Substitutions in an antibody Fv against an Lrp/AsnC family regulator

The target was an Lrp/AsnC family transcriptional regulator from Thermoprotei: MSALINFITTAKVKRAVESERRETLRRVVAFVLATIRTGKEYDVVEEVRKIEGVKEVFITYGVWDALIRVEVSSLSELDKVVTQIRGVEGVEYTTTLVGV

The starting Fv, with VH and VL each numbered sequentially, was: VH: QVQLVESGGGVVRPGRSLRLSCAASGFTFSSYNMNWVRQAPGKGLEWVAYIRSNGNKKYYRDSVKGRFTISRDDSKNTLYLQMNSLRTEDTAVYYCARMDLIISDGVAQVIGMDVWGLGTTVTVSS VL: DIVMTQSPLSLSVTPGEPASISCRSSQSLEIIPGMNLLDWYLQKPGHSPQLLIYLGSNRASGVPDRFSGSGSGTEYTLKISRVEAEDVGVYYCMQINEVPFTFGQGTKLEIK

In silico complex, binder last:
Amino acid sequence: MSALINFITTAKVKRAVESERRETLRRVVAFVLATIRTGKEYDVVEEVRKIEGVKEVFITYGVWDALIRVEVSSLSELDKVVTQIRGVEGVEYTTTLVGV
Amino acid sequence: QVQLVESGGGVVRPGRSLRLSCAASGFTFSSYNMNWVRQAPGKGLEWVAYIRSNGNKKYYRDSVKGRFTISRDDSKNTLYLQMNSLRTEDTAVYYCARMDLIISDGVAQVIGMDVWGLGTTVTVSS
Amino acid sequence: DIVMTQSPLSLSVTPGEPASISCRSSQSLEIIPGMNLLDWYLQKPGHSPQLLIYLGSNRASGVPDRFSGSGSGTEYTLKISRVEAEDVGVYYCMQINEVPFTFGQGTKLEIK
Repeated sequence: MSALINFITTAKVKRAVESERRETLRRVVAFVLATIRTGKEYDVVEEVRKIEGVKEVFITYGVWDALIRVEVSSLSELDKVVTQIRGVEGVEYTTTLVGV
Repeated sequence: QVQLVESGGGVVRPGRSLRLSCAASGFTFSSYNMNWVRQAPGKGLEWVAYIRSNGNKKYYRDSVKGRFTISRDDSKNTLYLQMNSLRTEDTAVYYCARMDLIISDGVAQVIGMDVWGLGTTVTVSS
Repeated sequence: DIVMTQSPLSLSVTPGEPASISCRSSQSLEIIPGMNLLDWYLQKPGHSPQLLIYLGSNRASGVPDRFSGSGSGTEYTLKISRVEAEDVGVYYCMQINEVPFTFGQGTKLEIK
């Protein structure tokens, strides 16, 4: 089952992602919002930063626990990265925003 | 029908305790984050506390931290607010509200308090 | 804490005329480009609050299309294209970007 089951797209996110994509050519930019089991926040951040394609990981203190910026060459590669993120112990839910 | 019903409010003297309950029906309670929000007489809305659907994260406004405890019992579809060491400034109508965080099938879900209870009144006076 | 400042705090509108309410935050509510963690609520007289707008611009289920939300970053606007009698009440913006979650002061809308 694809890790890209739950996409969110807004007009503003689409425009921002499209502009960056034109500048870099053949790059897919996505943001992954995650919830993390209490006590696993730093372990998750450490492991997620190791995943190829993950560019930034920020801890957040609201409705989500982490914001993850991903840059890859294709949607197929994005699916692999999101699957790896979801496989990290302590990651509970993820939501991926892609400008397509 | 989706519904939240608060109970447990009353009139108490400063320093006493109350436990508020919020009974949920018509939806899968265990899938939702929950909030308590209060409103003092004639005043605006004030967020009090938040609990994740799995109960693993709880947040409080600073003025109630250490005195109030939010909890949930998913087997009873009930949200609680234990209020200890009550002060006159805690006087308010207390609402429970559900908050959806779950995103499905590439469509943004509602991320906000989409269902509110009717409120229960807490009066703290000497 | 993120401070939410609404203006005006009160307005009086002739039925059928537009209304506009602004909300400013002390920090950006835009968690990623295009995603603003700001809600709008209406509390009608004698009732519990109800969600009108989420994520800055999305109408909640059952909310008429005369309500629209816009803005980004630190400045947000709720517009009512043609005010109706049932729109009377107090409007609140609320940020959910970081705890403690905070409301604006409220804007009371009345009919002239």

All structures and changes in binding described here came from prediction, and none was measured.

The first candidate changed VH Tyr50 to Asp, VH Arg52 to Lys and VL Leu37 to Ile. It ranked far lower than the starting design, which remained the template for further substitutions. VH Arg52 had rested against target Thr35, hydrogen-bonded to the Gly62 backbone and formed a salt bridge with Asp65, while VH Tyr50 had grazed target Val63 and VL Leu37 had met target Trp64. The new aspartate may have been unwelcome near an acidic patch, but the candidate could not be placed reliably on the target.

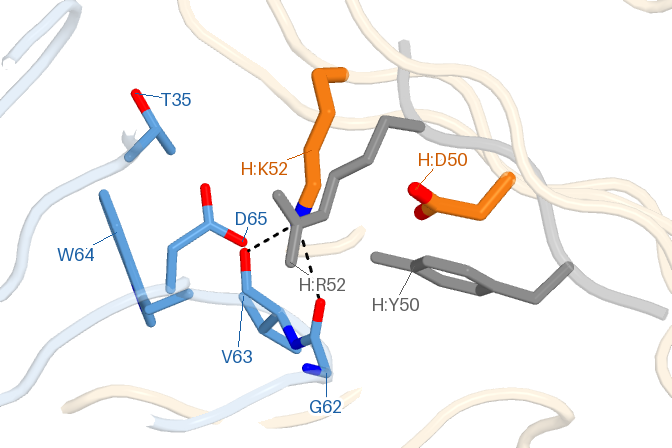
VH Arg52 to Lys and Tyr50 to Asp, with old side chains gray, new ones orange, and target residues including Thr35, Val63 and Asp65 blue. The close-ups each come from a single predicted structure, whose polar contacts are dashed; a bond that most other predictions lack is treated as absent in the text.

With VH Arg52 to Trp, VH Lys57 to Tyr and VL Ile96 to Val, predicted binding was much weaker. VH Lys57 had paired with target Glu41 and Asp65, and VL Ile96 had touched target Val63. No dependable structure emerged, but neutral aromatics at VH 52 and 57 could not replace the salt bridges, a likely cost.

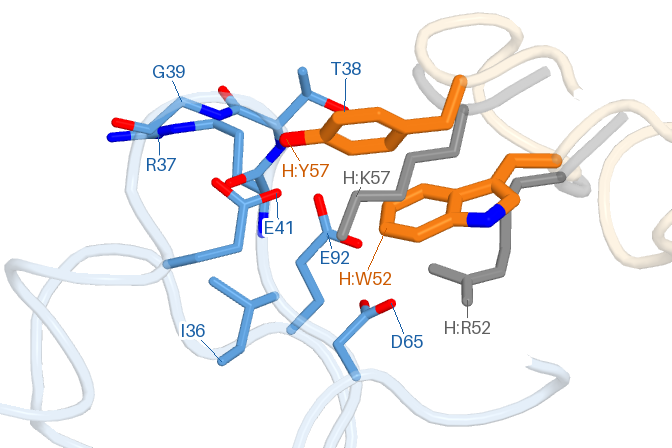
VH Arg52 to Trp and Lys57 to Tyr, laid onto the template's pose near target Thr38, Glu41 and Asp65.

Pairing VH Ile103 to Met with VL Pro33 to Ile was predicted to diminish binding sharply. The original isoleucine had lain against target Ile8 and Thr95, and the proline against target Phe31. Both replacements were hydrophobic, so side-chain shape or loop rigidity may have mattered, although the new complex was too uncertain to tell.

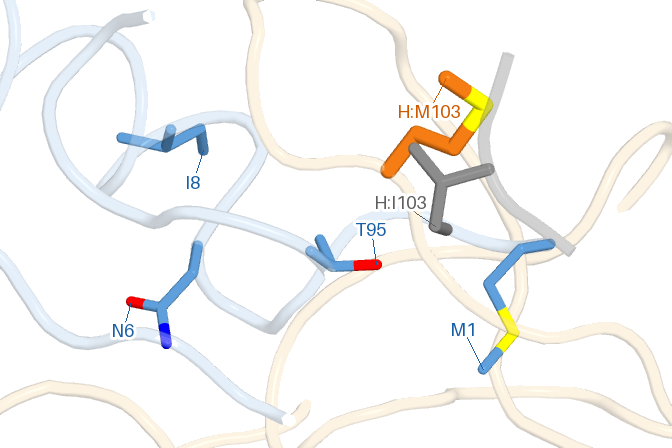
VH Ile103 to Met near target Asn6, Ile8 and Thr95.

A candidate carrying VL Pro33 to Glu and VL Gly34 to Ser ranked far below the template and had no trustworthy binding position. It put a charge where proline had met the ring of target Phe31, and replaced a glycine whose backbone had bonded to target Thr10. Proline and glycine often shape turns, so the loop may also have been distorted.

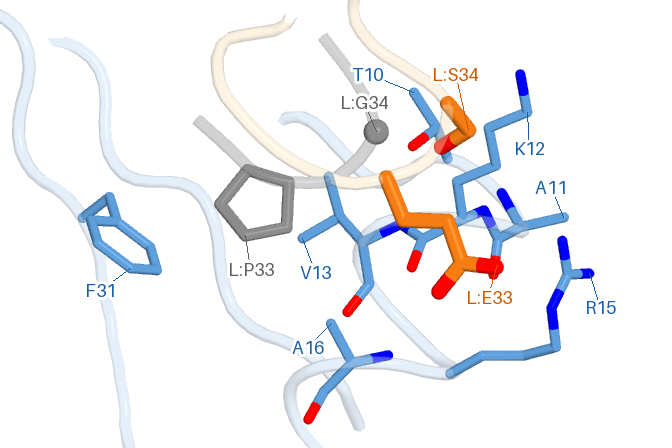
VL Pro33 to Glu and Gly34 to Ser, laid onto the template's pose near target Thr10 and Phe31.

After VH Asn33 to Asp and VH Val107 to Ser, the modelled interaction got stronger, and this candidate became the template. Neither original residue had held a steady contact. VH Asp33 only brushed target Val63, and VH Ser107 found no lasting partner. Elsewhere, VH Tyr50 settled against target Val63 and VH Lys57 lost its packing against target Asp65. These small changes did not clearly explain the gain.

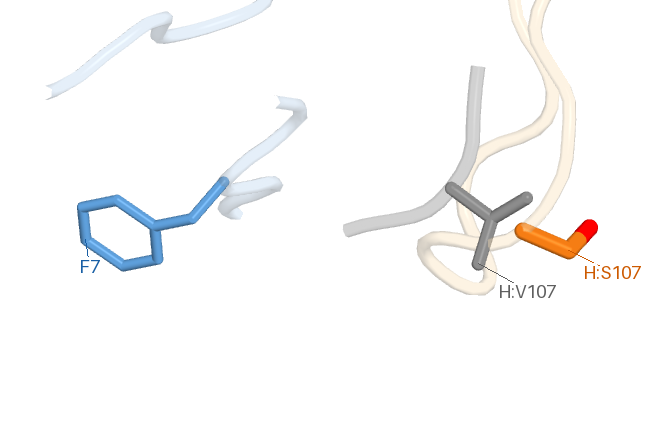
VH Val107 to Ser near target Phe7.

The substitutions VH Asp105 to Tyr and VL Met35 to Tyr weakened predicted binding. VH 105 exchanged a faint contact with target Asn6 for packing against Ala3, and the Fv shifted. VL Met35 had reached target Leu33, Trp64 and Leu97, whereas tyrosine kept only Leu97. A flexible methionine may have followed this hydrophobic surface better than a rigid ring.

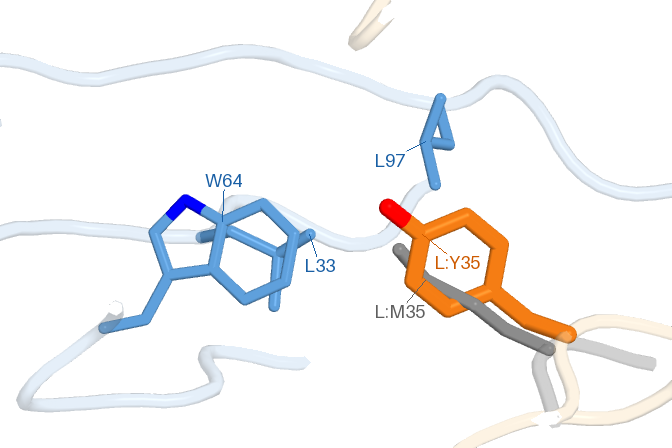
VL Met35 to Tyr near target Leu33, Trp64 and Leu97, with the old binder laid onto the new pose.

Combining VH Asp105 to Glu with VL Val99 to Phe was predicted to boost binding, and both were carried forward. The glutamate made no steady contact. VL Phe99 kept the backbone hydrogen bond to target Tyr61 but moved its packing to Gly62 and Val63, while VL Glu98 came against target Tyr61. Fuller coverage of this target loop plausibly helped, even though VH Arg52 and VL Phe101 lost their contacts with target Gly62.

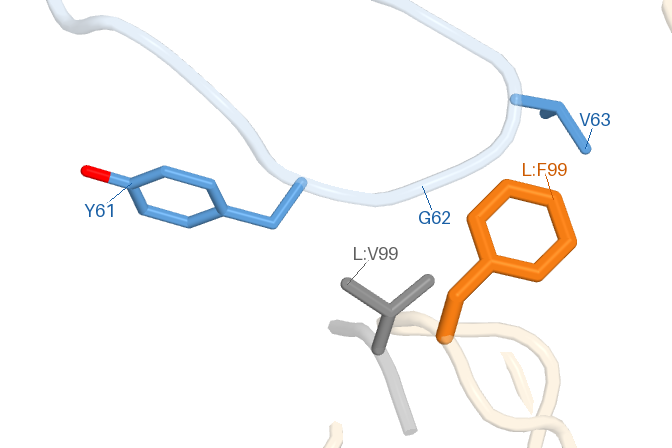
VL Val99 to Phe beside target Tyr61, Gly62 and Val63.

Changing VH Arg52 to Glu and VL Phe101 to Leu made the modelled interaction far weaker, with no convincing arrangement of the complex. The arginine had been paired with target Asp65, which would probably repel a glutamate. Removing the VL Phe101 ring from target Val63 could have added to the loss.

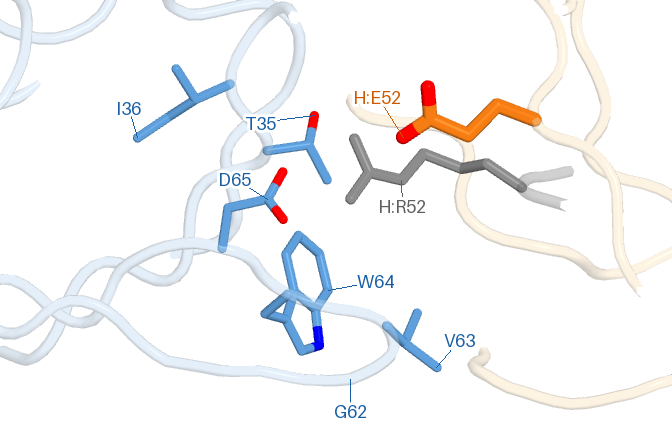
VH Arg52 to Glu near target Thr35, Val63 and Asp65.

The next candidate restored two starting residues through VH Ser107 to Val and VL Phe99 to Val, and it ranked much lower. VL 99 retained its backbone bond but withdrew from target Gly62 and Val63 to Tyr61, while VH Val107 only skimmed target Ile8. VH Asn56 also lost a hydrogen bond to target Glu92, and VL Leu37 left target Trp64. The result supported keeping the serine and phenylalanine without showing which mattered more.

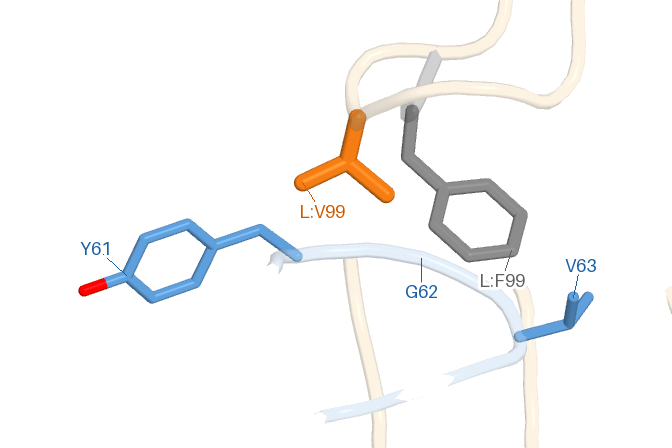
VL Phe99 to Val beside target Tyr61, Gly62 and Val63.

Together, VH Ile103 to Gln, VH Gly106 to Tyr and VL Ile32 to Val gave stronger predicted binding and a new template. In the preceding template, neither VH position had been in steady contact. Now, with the Fv shifted, VH Gln103 lay against target Trp64 and hydrogen-bonded to it, VH Tyr106 covered target Thr96, and the VH Ser104 backbone bonded to target Thr95. The smaller VL Val32 kept target Phe31 and Leu67 but lost Leu97. Closer engagement of the third VH loop appeared to outweigh some lost VL packing and the approach of VH Glu105 to the similarly charged target Asp79.

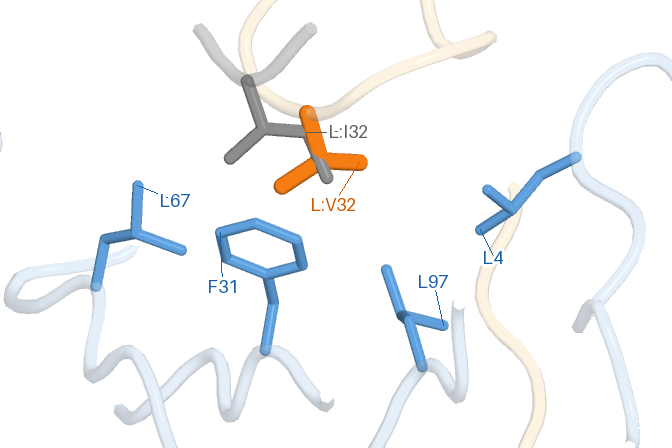
VL Ile32 to Val near target Phe31, Leu67 and Leu97.

With VH Met99 to Leu, VH Val110 to Trp and VL Met35 to Tyr, the candidate ranked far lower. VH 99 still only grazed target Val63, the tryptophan added target Val63 to an existing Trp64 contact, and VL 35 traded target Trp64 for Leu97. The backbone bond to target Thr95 passed from VH Ser104 to VH Ala108, VH Glu105 lost its backbone pairing with target Thr96, and VL Pro33 left target Phe31. The bulkier rings may have displaced neighbouring parts of both loops.

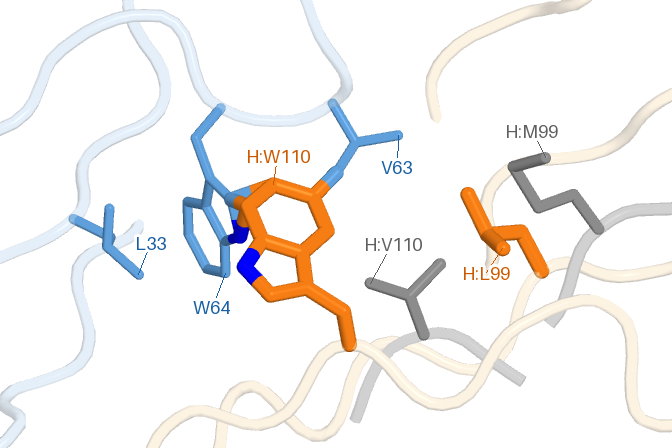
VH Val110 to Trp and Met99 to Leu near target Leu33, Val63 and Trp64.

The combination of VH Leu101 to Ile, VH Ala108 to Val and VL Ile31 to Leu strengthened the modelled interaction and was adopted as the template. VH Ile101 added target Val63 and VL Leu31 added target Leu33, each keeping its hold on target Trp64. VH 108 moved from target Thr95 to Trp64 and Leu97, and VH Gln103 gained a hydrogen bond to target Thr95. Modest changes in size and branching probably improved the fit around target Trp64, although VL Met35 lost touch with it.

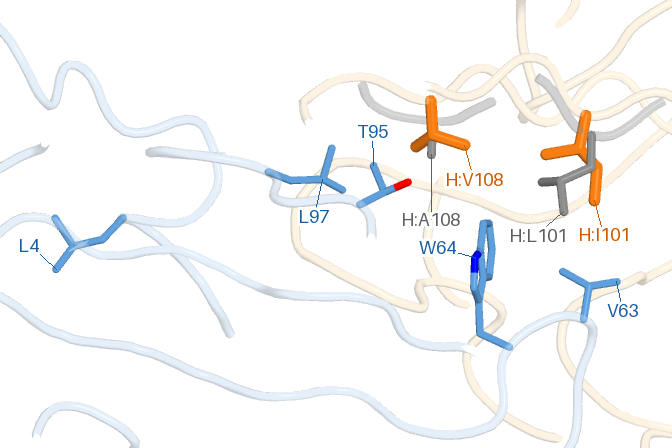
VH Ala108 to Val and Leu101 to Ile near target Val63, Trp64, Thr95 and Leu97.

Introducing VH Ser31 to Asp and VH Ser104 to Asp was predicted to diminish binding. VH 31 had no stable contact in either form. VH Asp104 lost the backbone bond to target Thr95 and merely brushed Thr94 and Thr95. VH Gln103 also lost its hydrogen bonds to target Trp64 and Thr95, and VH Val108 left target Trp64, suggesting that the aspartate unsettled the surrounding loop.

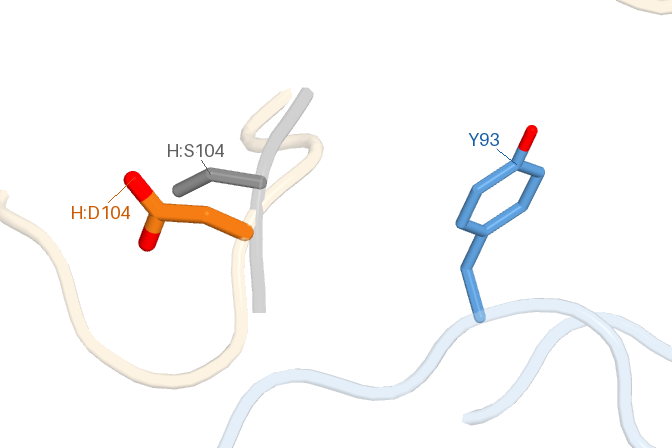
VH Ser104 to Asp near target Tyr93.

A candidate with VH Tyr50 to Val and VL Phe99 to Leu ranked far lower than the template. VH Tyr50 had rested on target Val63, and VL Phe99 had covered target Gly62 while its backbone bonded to that of target Tyr61. Replacing both rings with smaller aliphatic side chains may have left this target loop poorly supported, but the predicted complex was too uncertain to show it.

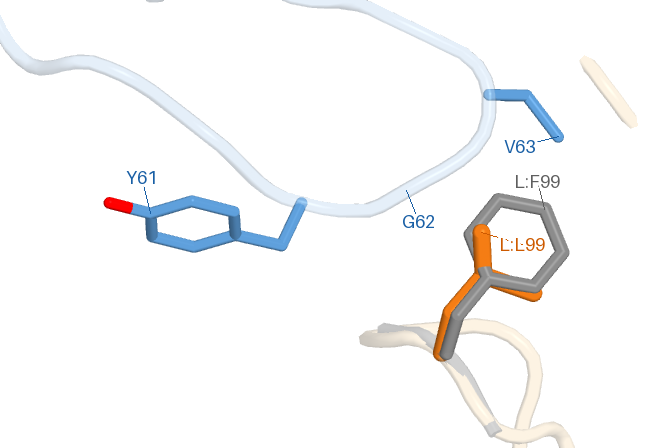
VL Phe99 to Leu, laid onto the template's pose beside target Tyr61, Gly62 and Val63.

For VH Arg52 to Lys, VL Pro33 to Leu and VL Phe101 to Pro, predicted binding was far weaker, and the Fv sat differently. Lysine kept the salt bridge to target Asp65 but left Thr35 and bonded to the backbones of Thr60, Gly62 and Trp64 instead of Val63. VL 33 moved from target Phe31 to Lys14, and the faint contact of VL 101 moved from target Val63 to Tyr61. Conserving the charge was thus not enough to preserve the binding mode in this combination.

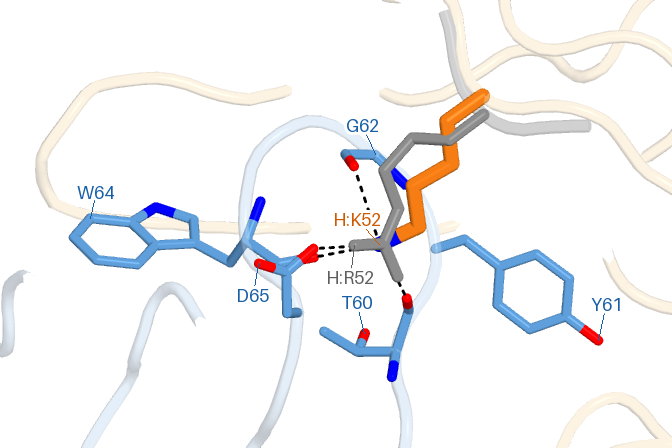
VH Arg52 to Lys near target Thr60, Gly62, Trp64 and Asp65, with the old binder laid onto the new pose.

The best design overall was the template that gained VH Ile101, VH Val108 and VL Leu31, and it ranked far higher than the starting Fv. It also carried VH Asp33, Gln103, Glu105, Tyr106 and Ser107, along with VL Val32 and Phe99.

Its sequence was: VH: QVQLVESGGGVVRPGRSLRLSCAASGFTFSSYDMNWVRQAPGKGLEWVAYIRSNGNKKYYRDSVKGRFTISRDDSKNTLYLQMNSLRTEDTAVYYCARMDIIQSEYSVQVIGMDVWGLGTTVTVSS VL: DIVMTQSPLSLSVTPGEPASISCRSSQSLELVPGMNLLDWYLQKPGHSPQLLIYLGSNRASGVPDRFSGSGSGTEYTLKISRVEAEDVGVYYCMQINEFPFTFGQGTKLEIK

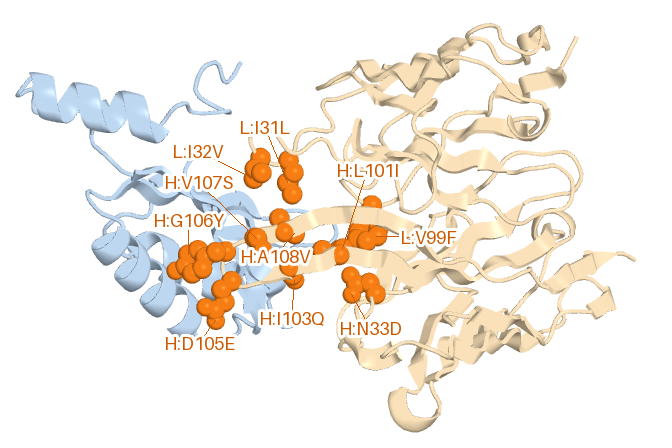
The whole final complex, with the target pale blue, the binder pale orange and the side chains that differ from the start as orange spheres.

The predictions favored a binder that enclosed target Val63 and Trp64 with moderately sized aliphatic side chains, supplied by VH Ile101, Val108 and Val110 and by VL Leu31. Aromatic rings at VH 50 and VL 99 covered target Val63 and Gly62, while the compact VL Val32 and Pro33 met target Phe31. Beside this hydrophobic surface, they favored positive charge, with VH Arg52 on target Asp65 and VH Lys57 on target Glu41 and Asp65, and the amides of VH Asn54 and Asn56 on target Glu92.

Along the target strand from Tyr93 to Leu97, the favored arrangement used a hydrogen-bonding glutamine at VH 103 and backbone bonds from VH Ser104 and Glu105. In the best design, VH Glu105 also formed a salt bridge with target Arg86, and VH Tyr106 hydrogen-bonded to target Asp79. The predictions argued against replacing VH Arg52 or VL Pro33, removing the rings at VH 50, VL 99 or VL 101, adding large rings at VH 110 or VL 35, and putting aspartate at VH 104. Because every candidate combined substitutions, each preference at a single position remained an inference.